Design review of an antibody Fv against the DUF5348 domain-containing protein of Clostridium porci

The target was the DUF5348 domain-containing protein from Clostridium porci, with this sequence: MEVQKALTELTFFKKEIEEEILKLQELTYTKDERFLYSNITFIKSDLEYIAESIDYLNKPIVQTGYLHTEDGHIYIDDFLLQAGDCIEVFIDNEWVSVDIFYVRGQLQAEFLTSHLEEGTIPSRIRMTTEEFSLRQ

The starting Fv, numbered sequentially along each chain, was: VH: EVQLQESGPGLVKPSETLSLTCTVSGDVSRDDRWNWIRQPPGRALEWMGYINYQGLTQYSLSLRSRITISRDTSKNQYSLRLSSVTAADTAMYYCALSNEDYRVLAYWGQGTTVTVSS VL: DIVLTQSPSSLSASVGDRVTITCRASESLYYRSRNYLHWFQQKPGKAPKLLIYLASGLQSGVPSRFSGSGSGTDFTLTISSLQPEDFATYYCQQSYNPPWTFGQGTKLEIK

Modelled complex:
Amino acid sequence: MEVQKALTELTFFKKEIEEEILKLQELTYTKDERFLYSNITFIKSDLEYIAESIDYLNKPIVQTGYLHTEDGHIYIDDFLLQAGDCIEVFIDNEWVSVDIFYVRGQLQAEFLTSHLEEGTIPSRIRMTTEEFSLRQ
Amino acid sequence: EVQLQESGPGLVKPSETLSLTCTVSGDVSRDDRWNWIRQPPGRALEWMGYINYQGLTQYSLSLRSRITISRDTSKNQYSLRLSSVTAADTAMYYCALSNEDYRVLAYWGQGTTVTVSS
Amino acid sequence: DIVLTQSPSSLSASVGDRVTITCRASESLYYRSRNYLHWFQQKPGKAPKLLIYLASGLQSGVPSRFSGSGSGTDFTLTISSLQPEDFATYYCQQSYNPPWTFGQGTKLEIK
Repeated sequence: MEVQKALTELTFFKKEIEEEILKLQELTYTKDERFLYSNITFIKSDLEYIAESIDYLNKPIVQTGYLHTEDGHIYIDDFLLQAGDCIEVFIDNEWVSVDIFYVRGQLQAEFLTSHLEEGTIPSRIRMTTEEFSLRQ
Repeated sequence: EVQLQESGPGLVKPSETLSLTCTVSGDVSRDDRWNWIRQPPGRALEWMGYINYQGLTQYSLSLRSRITISRDTSKNQYSLRLSSVTAADTAMYYCALSNEDYRVLAYWGQGTTVTVSS
Repeated sequence: DIVLTQSPSSLSASVGDRVTITCRASESLYYRSRNYLHWFQQKPGKAPKLLIYLASGLQSGVPSRFSGSGSGTDFTLTISSLQPEDFATYYCQQSYNPPWTFGQGTKLEIK
């Protein structure tokens, strides 16, 4: 199966996942069913994560460029990054996911502390059109 | 199943470099992170850093100036170097695997004690 | 750095007791439908052993008397009926952001 077709099929299946998540919001249980309730609640959390992962892969790439730092800020070209962003960087002929987060009040990119100053790492970020408009 | 084994000198002189190797047996995933964790006697565990499949590292900021984690891709081994050691670096040292997905330290080596003393 | 504060720091209990240990994080550990908080058991001279992952998931091979709960900043490990082999030190650990950090530990002793 081609990977683009697989993503399309997973995207269609996501609607069923979301329907099941809704059904799992109003569970009732007796004290003797606490183990079962806890495990179903954990499964619901995993289903939410799966749905979000499918959504991520469907987001368009809205910015491509080179990752760099300036005055404690991190950018892809002219696009300012913030904590909580997940970006992709191109290293050794592969795209690798990199999280953006705060450490001791300073913005960091996972793995890349020594490379940010060079500005040589091809990078990209995925966002919905709506998310991107809010960052303009 | 995955097993990890630390090896290296148990005694290191102050100001020298502590050097340890972790040998990994079993199948590892591209999504695994290869960690070093230490525990000074009677104290809490301290995460030191990790390295991924491509050789990219993330270090504890307190150790960043002295630590190097590296991987030998041909031998399923990874190593820790900690330079300019003092008595404060005396600890049990563990290697451990975590994955990118859950970010959980699921597999640990047995640990090796390193003493920094003249 | 994210600070994890466990309570109590030590506790004495008898076989058969219900035990609860709490872990409070200095900031939320919640990200994309997951809480990146894990629980470990450590016996003297041994490596830590994973008990609970992502706040509430039970690791394979861990007895069902262990359970985890909580979200955001407040988390709890529960042992429903204490067994002789459960006397150990327990740590919470976060992997929300590097540096990954551990709580100070809770030593559980036989009474």

All structures and binding effects here are model predictions, and experiments might show otherwise.

Round 1 combined heavy-chain R103→K with light-chain Y31→S and P98→Q. For binding the target, these mutations were predicted to make the Fv far inferior to the starting baseline. Heavy-chain R103 in CDR-H3 had formed a salt bridge with target D99, light-chain Y31 in CDR-L1 had grazed the same aspartate, and light-chain P98 in CDR-L3 had rested on target F101. The variant could not be placed reliably on the target, so the cause stayed unclear, although lysine had preserved the positive charge.

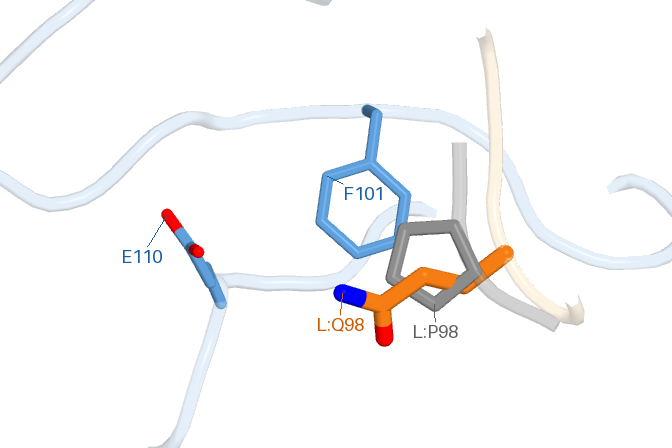
Light-chain P98→Q is shown near target F101 and E110, with the old side chain gray, the new one orange and target residues blue. Each close-up shows one of several predicted models, with close polar atoms joined by dashes; a bond that most other predictions lack is treated as absent in the text.

In round 2, the sequence containing heavy-chain L56→F and light-chain S33→Q and N97→I was predicted to bind more loosely than the baseline. Heavy-chain L56 in CDR-H2 had lain against target I91 and F111. Light-chain S33 had hydrogen-bonded to target S45 and E52, and light-chain N97 had leaned on target F101. Larger side chains may have crowded these sites, but again no dependable binding arrangement emerged.

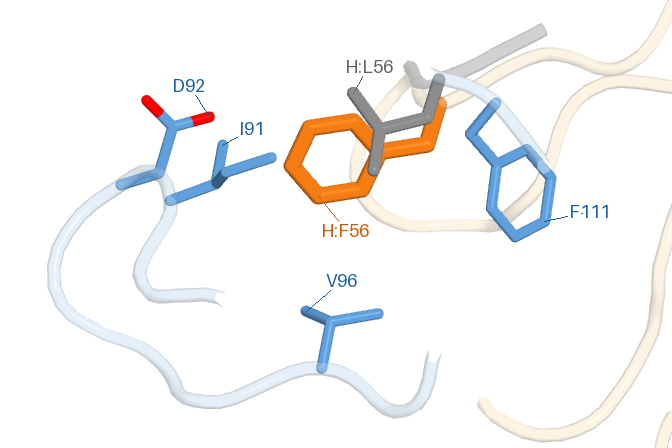
Heavy-chain L56→F is overlaid on the earlier design's pose, beside target I91, D92, V96 and F111.

Round 3 introduced light-chain S56→G, P98→G and P99→D, and the modelled hold on the target tightened greatly. Light-chain position 56 in CDR-L2 only brushed target F42 before and after. In CDR-L3, the new glycine gave up most of the proline's contact with target F101, while the aspartate settled against target V103. Heavy-chain Q58 gained packing on target E110, and heavy-chain R64 a hydrogen bond to target Q108. Proline restricts the backbone, so removing the pair may have let the loop and neighboring heavy chain seat better. All three mutations entered the baseline.

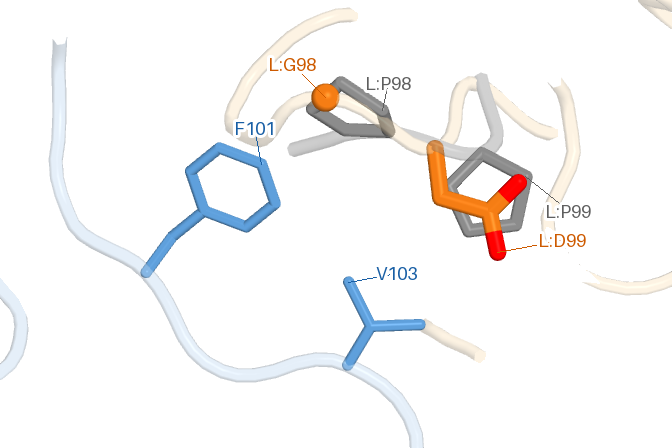
Light-chain P98→G and P99→D are shown with target F101 and V103.

The thing to know about round 4, with light-chain Y30→I, G56→T and N97→F, was that it sharply weakened the predicted interaction. Light-chain position 30 stayed clear of the target and position 56 stayed marginal. In the baseline, light-chain N97 both touched target F101 and hydrogen-bonded to the backbone of target Y102. Phenylalanine reached target D99 as well as F101, but its ring could not supply that bond. The heavy-chain contacts gained in round 3 also vanished, which probably outweighed new ones elsewhere.

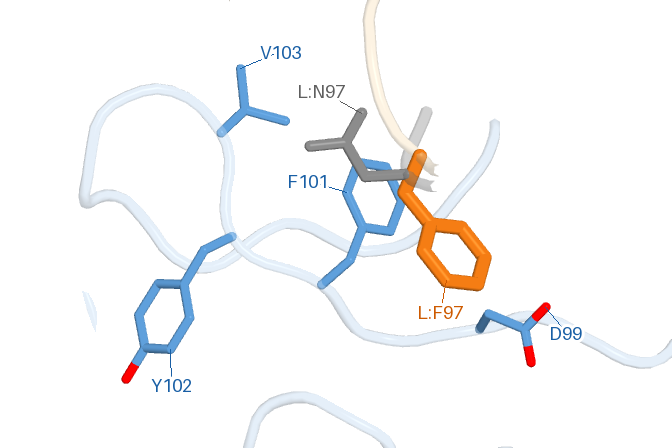
Light-chain N97→F is shown among target D99, F101, Y102 and V103.

Round 5 applied heavy-chain D32→Y and light-chain G56→S and N97→V, yielding a much looser predicted binder. Heavy-chain position 32 in CDR-H1 made no lasting contact either way, and the restored light-chain serine merely skimmed target F42. Valine kept the contact with target F101 but lost the backbone hydrogen bond, while heavy-chain Q58 and light-chain D99 lost their packing. As with isoleucine and phenylalanine, a nonpolar side chain seemed a poor substitute for the asparagine.

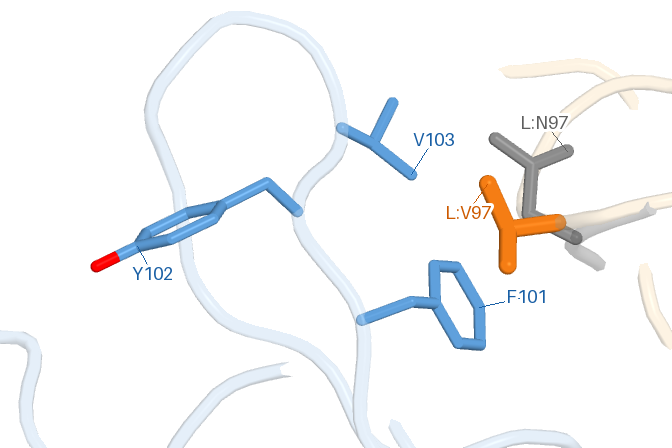
Light-chain N97→V is shown beside target F101, Y102 and V103.

In round 6, heavy-chain Q58→E with light-chain Y31→R and S33→N left the Fv inferior to the baseline in predicted binding. The new arginine formed a salt bridge with target D99, and the asparagine kept the serine's hydrogen bonds, though not its packing on target Y49. Heavy-chain E58 added a hydrogen bond to target T113 but stopped packing on target E110 and F111, perhaps because its charge was unwelcome near another glutamate. Light-chain R32 also lost its grip on target Y49 and S53.

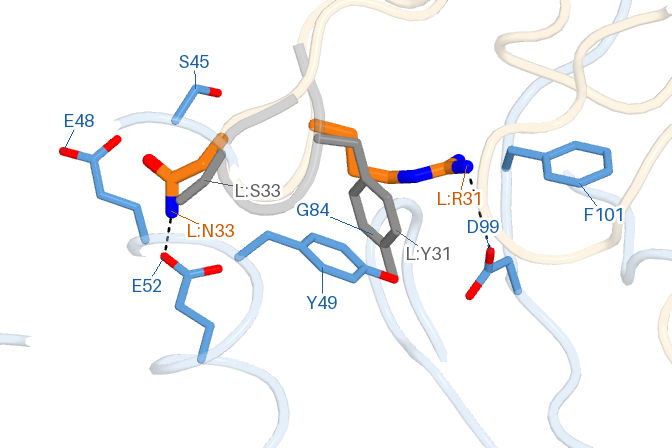
Light-chain S33→N and Y31→R are shown with target S45, E48, Y49, E52 and D99.

The round 7 sequence, containing heavy-chain Y53→N and T57→I and light-chain N97→W, bound far more loosely in the prediction. Heavy-chain Y53 in CDR-H2 had hydrogen-bonded to target E94, which the shorter asparagine apparently could not reach. Heavy-chain position 57 remained at the fringe of target F111. Tryptophan covered target D99 and F101 without bonding to the Y102 backbone, and heavy-chain Q58 and R64 lost contacts much as in round 4.

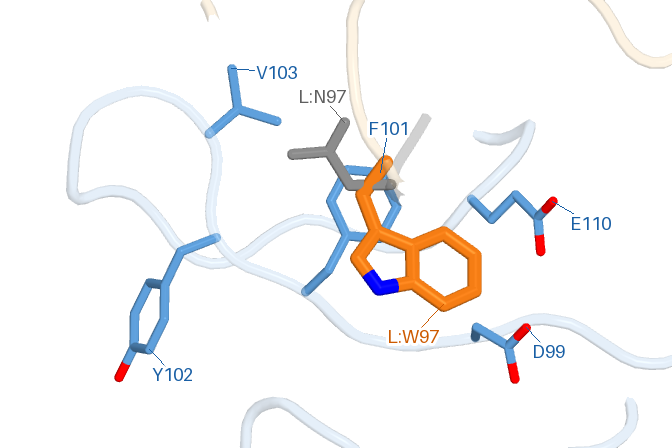
Light-chain N97→W is shown near target D99, F101, Y102 and V103.

With light-chain Y53→T, L58→M and D99→L in round 8, the computed hold loosened. Light-chain Y53, a framework residue, had packed against F42 on a target helix, and the smaller threonine scarcely reached it. Methionine lost the leucine's faint contact with target F35. Light-chain L99 still met target V103, but heavy-chain Q58 came away from target E110 and F111. Pairing leucine with valine looked chemically sensible, yet did not rescue the combination.

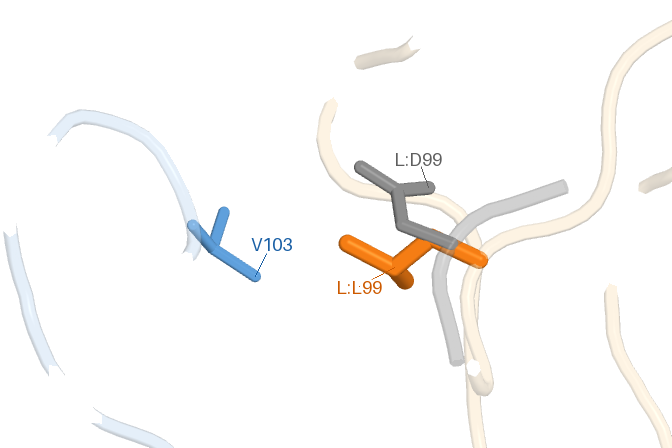
Light-chain D99→L is shown against target V103.

Round 9 brought heavy-chain D32→Y and R33→Y with light-chain Y31→K, which strengthened the predicted interaction. Heavy-chain Y33 traded the arginine's salt bridge with target E110 for packing on target F111, an aromatic partner suited to its ring. Light-chain K31 turned a glancing contact into a salt bridge with target D99, and light-chain R32 gained packing on target Y56. Heavy-chain Y32 stayed out of contact. Both that tyrosine and a positive light-chain residue 31 had appeared in losing rounds, so no single mutation could take the credit. All three were carried forward.

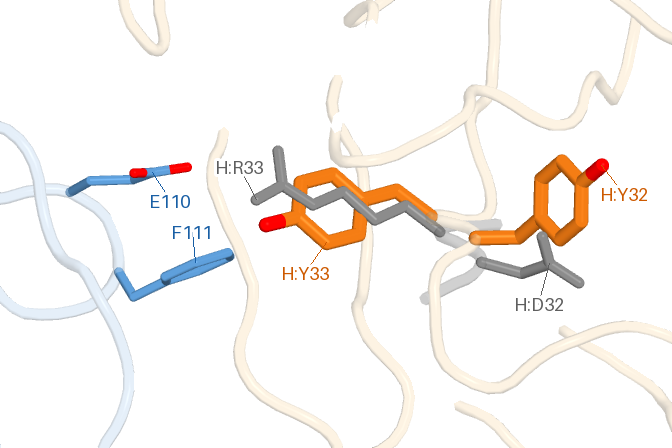
Heavy-chain R33→Y and D32→Y are shown with target E110 and F111.

Heavy-chain Y102→R and A106→Q with light-chain Y96→L, applied in round 10, yielded a tighter predicted binder and became part of the baseline. Neither new CDR-H3 residue touched the target consistently, and light-chain L96 only grazed target D99, as the tyrosine had. Light-chain S33 even lost its backbone hydrogen bond to target S45. The contacts did not explain the gain.

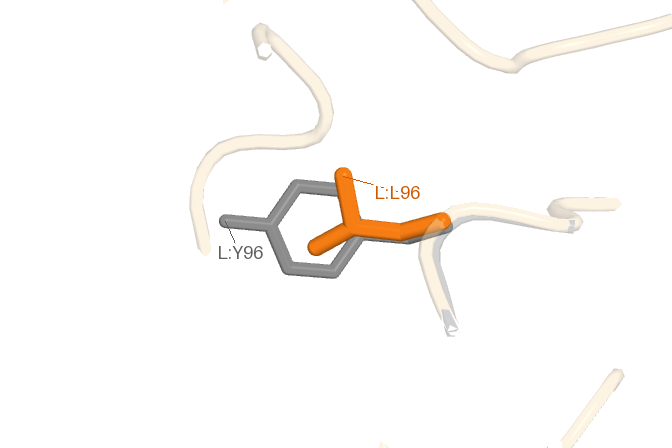
Light-chain Y96→L is shown with no target residue near enough to be drawn.

In round 11, heavy-chain Y50→L and R103→G with light-chain Y53→D made the Fv far inferior in modelled binding. Leucine preserved the CDR-H2 contact with target F111 but had no hydroxyl to bond with target E110. Glycine removed the heavy-chain salt bridge to target D99, and the light-chain aspartate largely abandoned target F42. Each mutation gave up an interaction in a different region, and the losses plausibly added up.

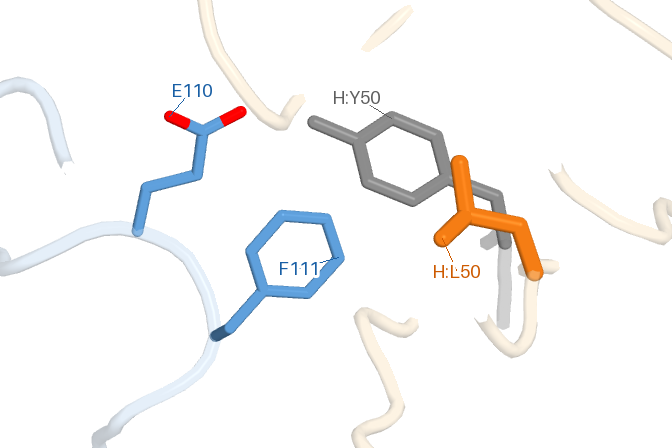
Heavy-chain Y50→L is shown beside target E110 and F111.

Round 12's sequence, containing heavy-chain Y33→F and light-chain R34→S and L96→P, was expected to bind more loosely. Phenylalanine packed on target F111 as tyrosine had, and proline gave up only a marginal contact with target D99. The clearer change was in CDR-L1, where light-chain R34 had lain against target Y49 and serine hardly touched it. Heavy-chain D101 also lost its hydrogen bond to that tyrosine, and light-chain R32 left target Y56, suggesting a poorer fit along the helix.

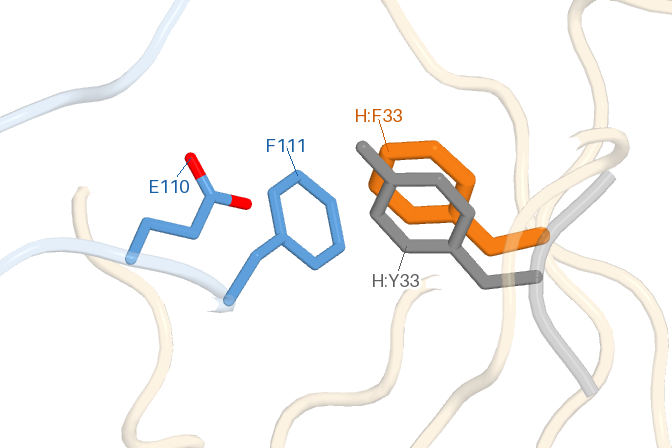
Heavy-chain Y33→F is shown with target E110 and F111.

With light-chain R34→A, Y53→A and G57→L in round 13, the predicted hold loosened severely. The alanines were too short to maintain packing on target Y49 and F42, respectively. The CDR-L2 leucine did reach target F42, and heavy-chain R102 found a salt bridge with target D46, but these did not compensate. Heavy-chain R30, N52 and Q54 lost their contacts with target E94, F111 and I91, hinting that the whole Fv had shifted.

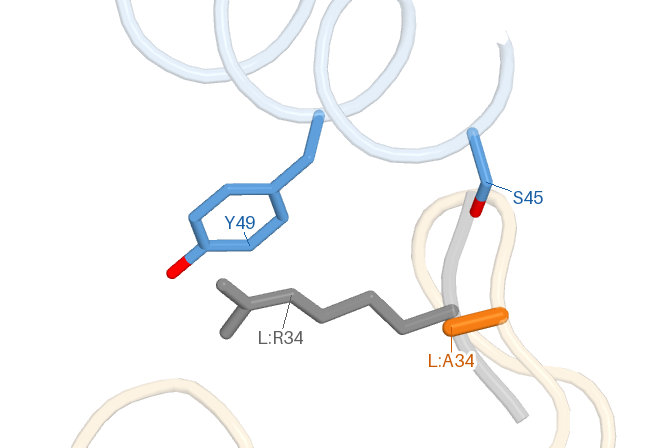
Light-chain R34→A is shown near target S45 and Y49.

Round 14 paired heavy-chain Q54→Y with light-chain Y53→I and D99→M, and the set weakened the computed interaction. The new CDR-H2 tyrosine spread across target I91, D92, E94 and V96 and hydrogen-bonded to E94. However, the glutamine's bond to the target I91 backbone disappeared, as did the bond from heavy-chain Y53 to target E94. Isoleucine and methionine kept the packing on target F42 and V103. As in round 8, heavy-chain Q58 lost contacts, so light-chain D99 may have helped position its heavy-chain neighbors.

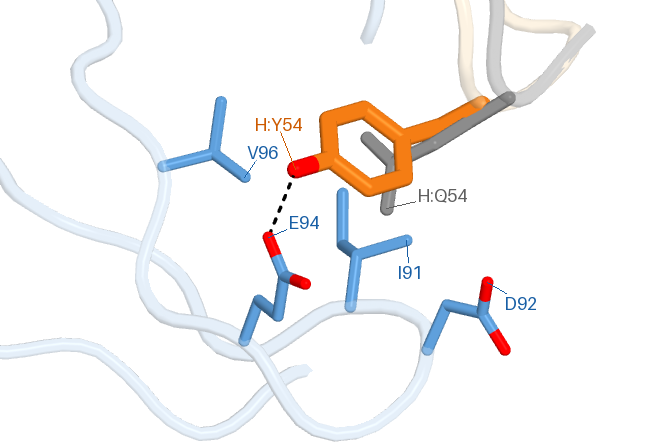
Heavy-chain Q54→Y is shown with target I91, D92, E94 and V96.

In round 15, heavy-chain N52→F and Q58→Y with light-chain R34→M yielded a far looser predicted binder. Phenylalanine extended the asparagine's contact with target F111 to V96, and methionine lay along target S45, D46 and Y49. Heavy-chain Y58, though, exchanged the glutamine's packing and its bond to the target F111 backbone for a hydrogen bond to target Q108. Heavy-chain Y50 and D101 lost their bonds to target E110 and Y49. The added rings may have overfilled the space around target F111.

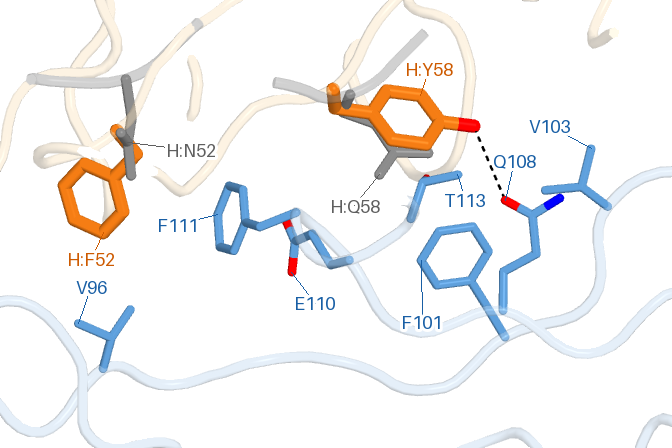
Heavy-chain Q58→Y and N52→F are shown among target V96, Q108, E110 and F111.

Round 16 used heavy-chain Y50→L and Y53→S with light-chain N97→T, leaving the Fv inferior to the baseline in predicted binding. The heavy-chain tyrosines' hydrogen bonds to target E110 and E94 both disappeared, along with the bond from heavy-chain Q54 to target I91. Threonine packed on target F101 and D99, and heavy-chain R103 picked up a salt bridge with target E110. With rounds 7 and 11, this suggested that both tyrosines were useful for carrying a hydroxyl out to a glutamate.

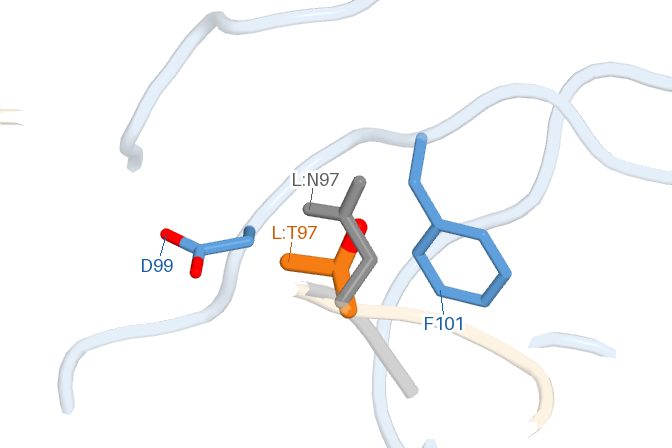
Light-chain N97→T is shown beside target D99 and F101.

The round 17 sequence, containing light-chain Y53→D, L54→Y and G57→D, was modelled as binding much more loosely. Light-chain positions 53 and 54 both lost their packing on target F42. Light-chain D57 touched that ring but put its negative charge near target D46, and light-chain S64 left target F35. Carboxylates appeared ill suited to an aromatic patch with an acidic neighbor.

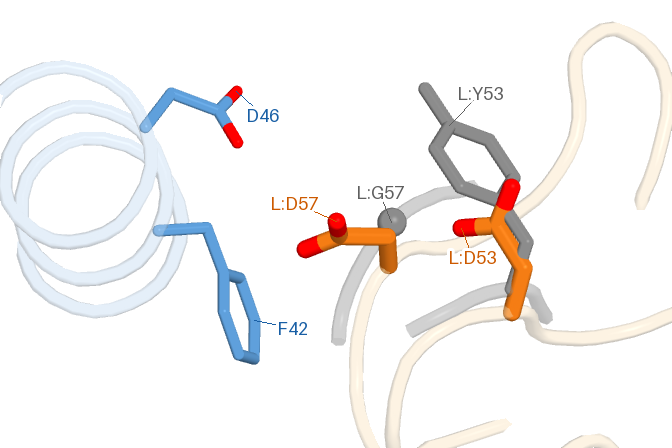
Light-chain G57→D and Y53→D are shown with target F42 and D46.

The best design was the round 10 baseline, with far stronger predicted binding than the start and a confidently modelled interface. It carried heavy-chain D32→Y, R33→Y, Y102→R and A106→Q, plus light-chain Y31→K, S56→G, Y96→L, P98→G and P99→D. Its sequence was: VH: EVQLQESGPGLVKPSETLSLTCTVSGDVSRDYYWNWIRQPPGRALEWMGYINYQGLTQYSLSLRSRITISRDTSKNQYSLRLSSVTAADTAMYYCALSNEDRRVLQYWGQGTTVTVSS VL: DIVLTQSPSSLSASVGDRVTITCRASESLYKRSRNYLHWFQQKPGKAPKLLIYLAGGLQSGVPSRFSGSGSGTDFTLTISSLQPEDFATYYCQQSLNGDWTFGQGTKLEIK

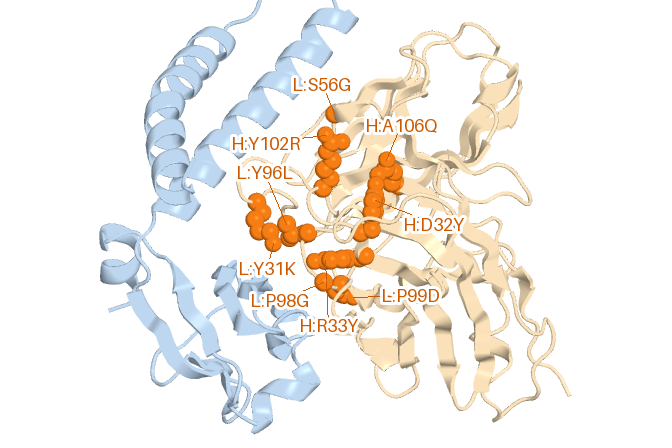
The whole final complex is shown with the target pale blue, the binder pale orange and side chains that differ from the start as orange spheres.

Because mutations always came in groups, the preferences at single positions remain inferences. Around target F111, the predictions favored packing from heavy-chain Y33, Y50, N52, L56 and Q58, with amides at heavy-chain Q54 and Q58 bonding to the target backbone. They favored positive or hydroxyl-bearing partners for the target's acids: heavy-chain R103 and light-chain K31 for D99, heavy-chain R30 and Y53 for E94, and heavy-chain Y50 for E110. Against target F101 and V103, they favored light-chain N97, G98 and D99 over the original prolines or nonpolar replacements.

On the helical side, the predictions favored light-chain Y53 and L54 covering target F42, the long light-chain R32 and R34 lying against target Y49, and a small light-chain S33 bonding to target E52. They disfavored small or acidic residues facing target F42, extra aromatic bulk at heavy-chain positions 52, 54, 56 and 58, and added packing that came at the cost of existing hydrogen bonds.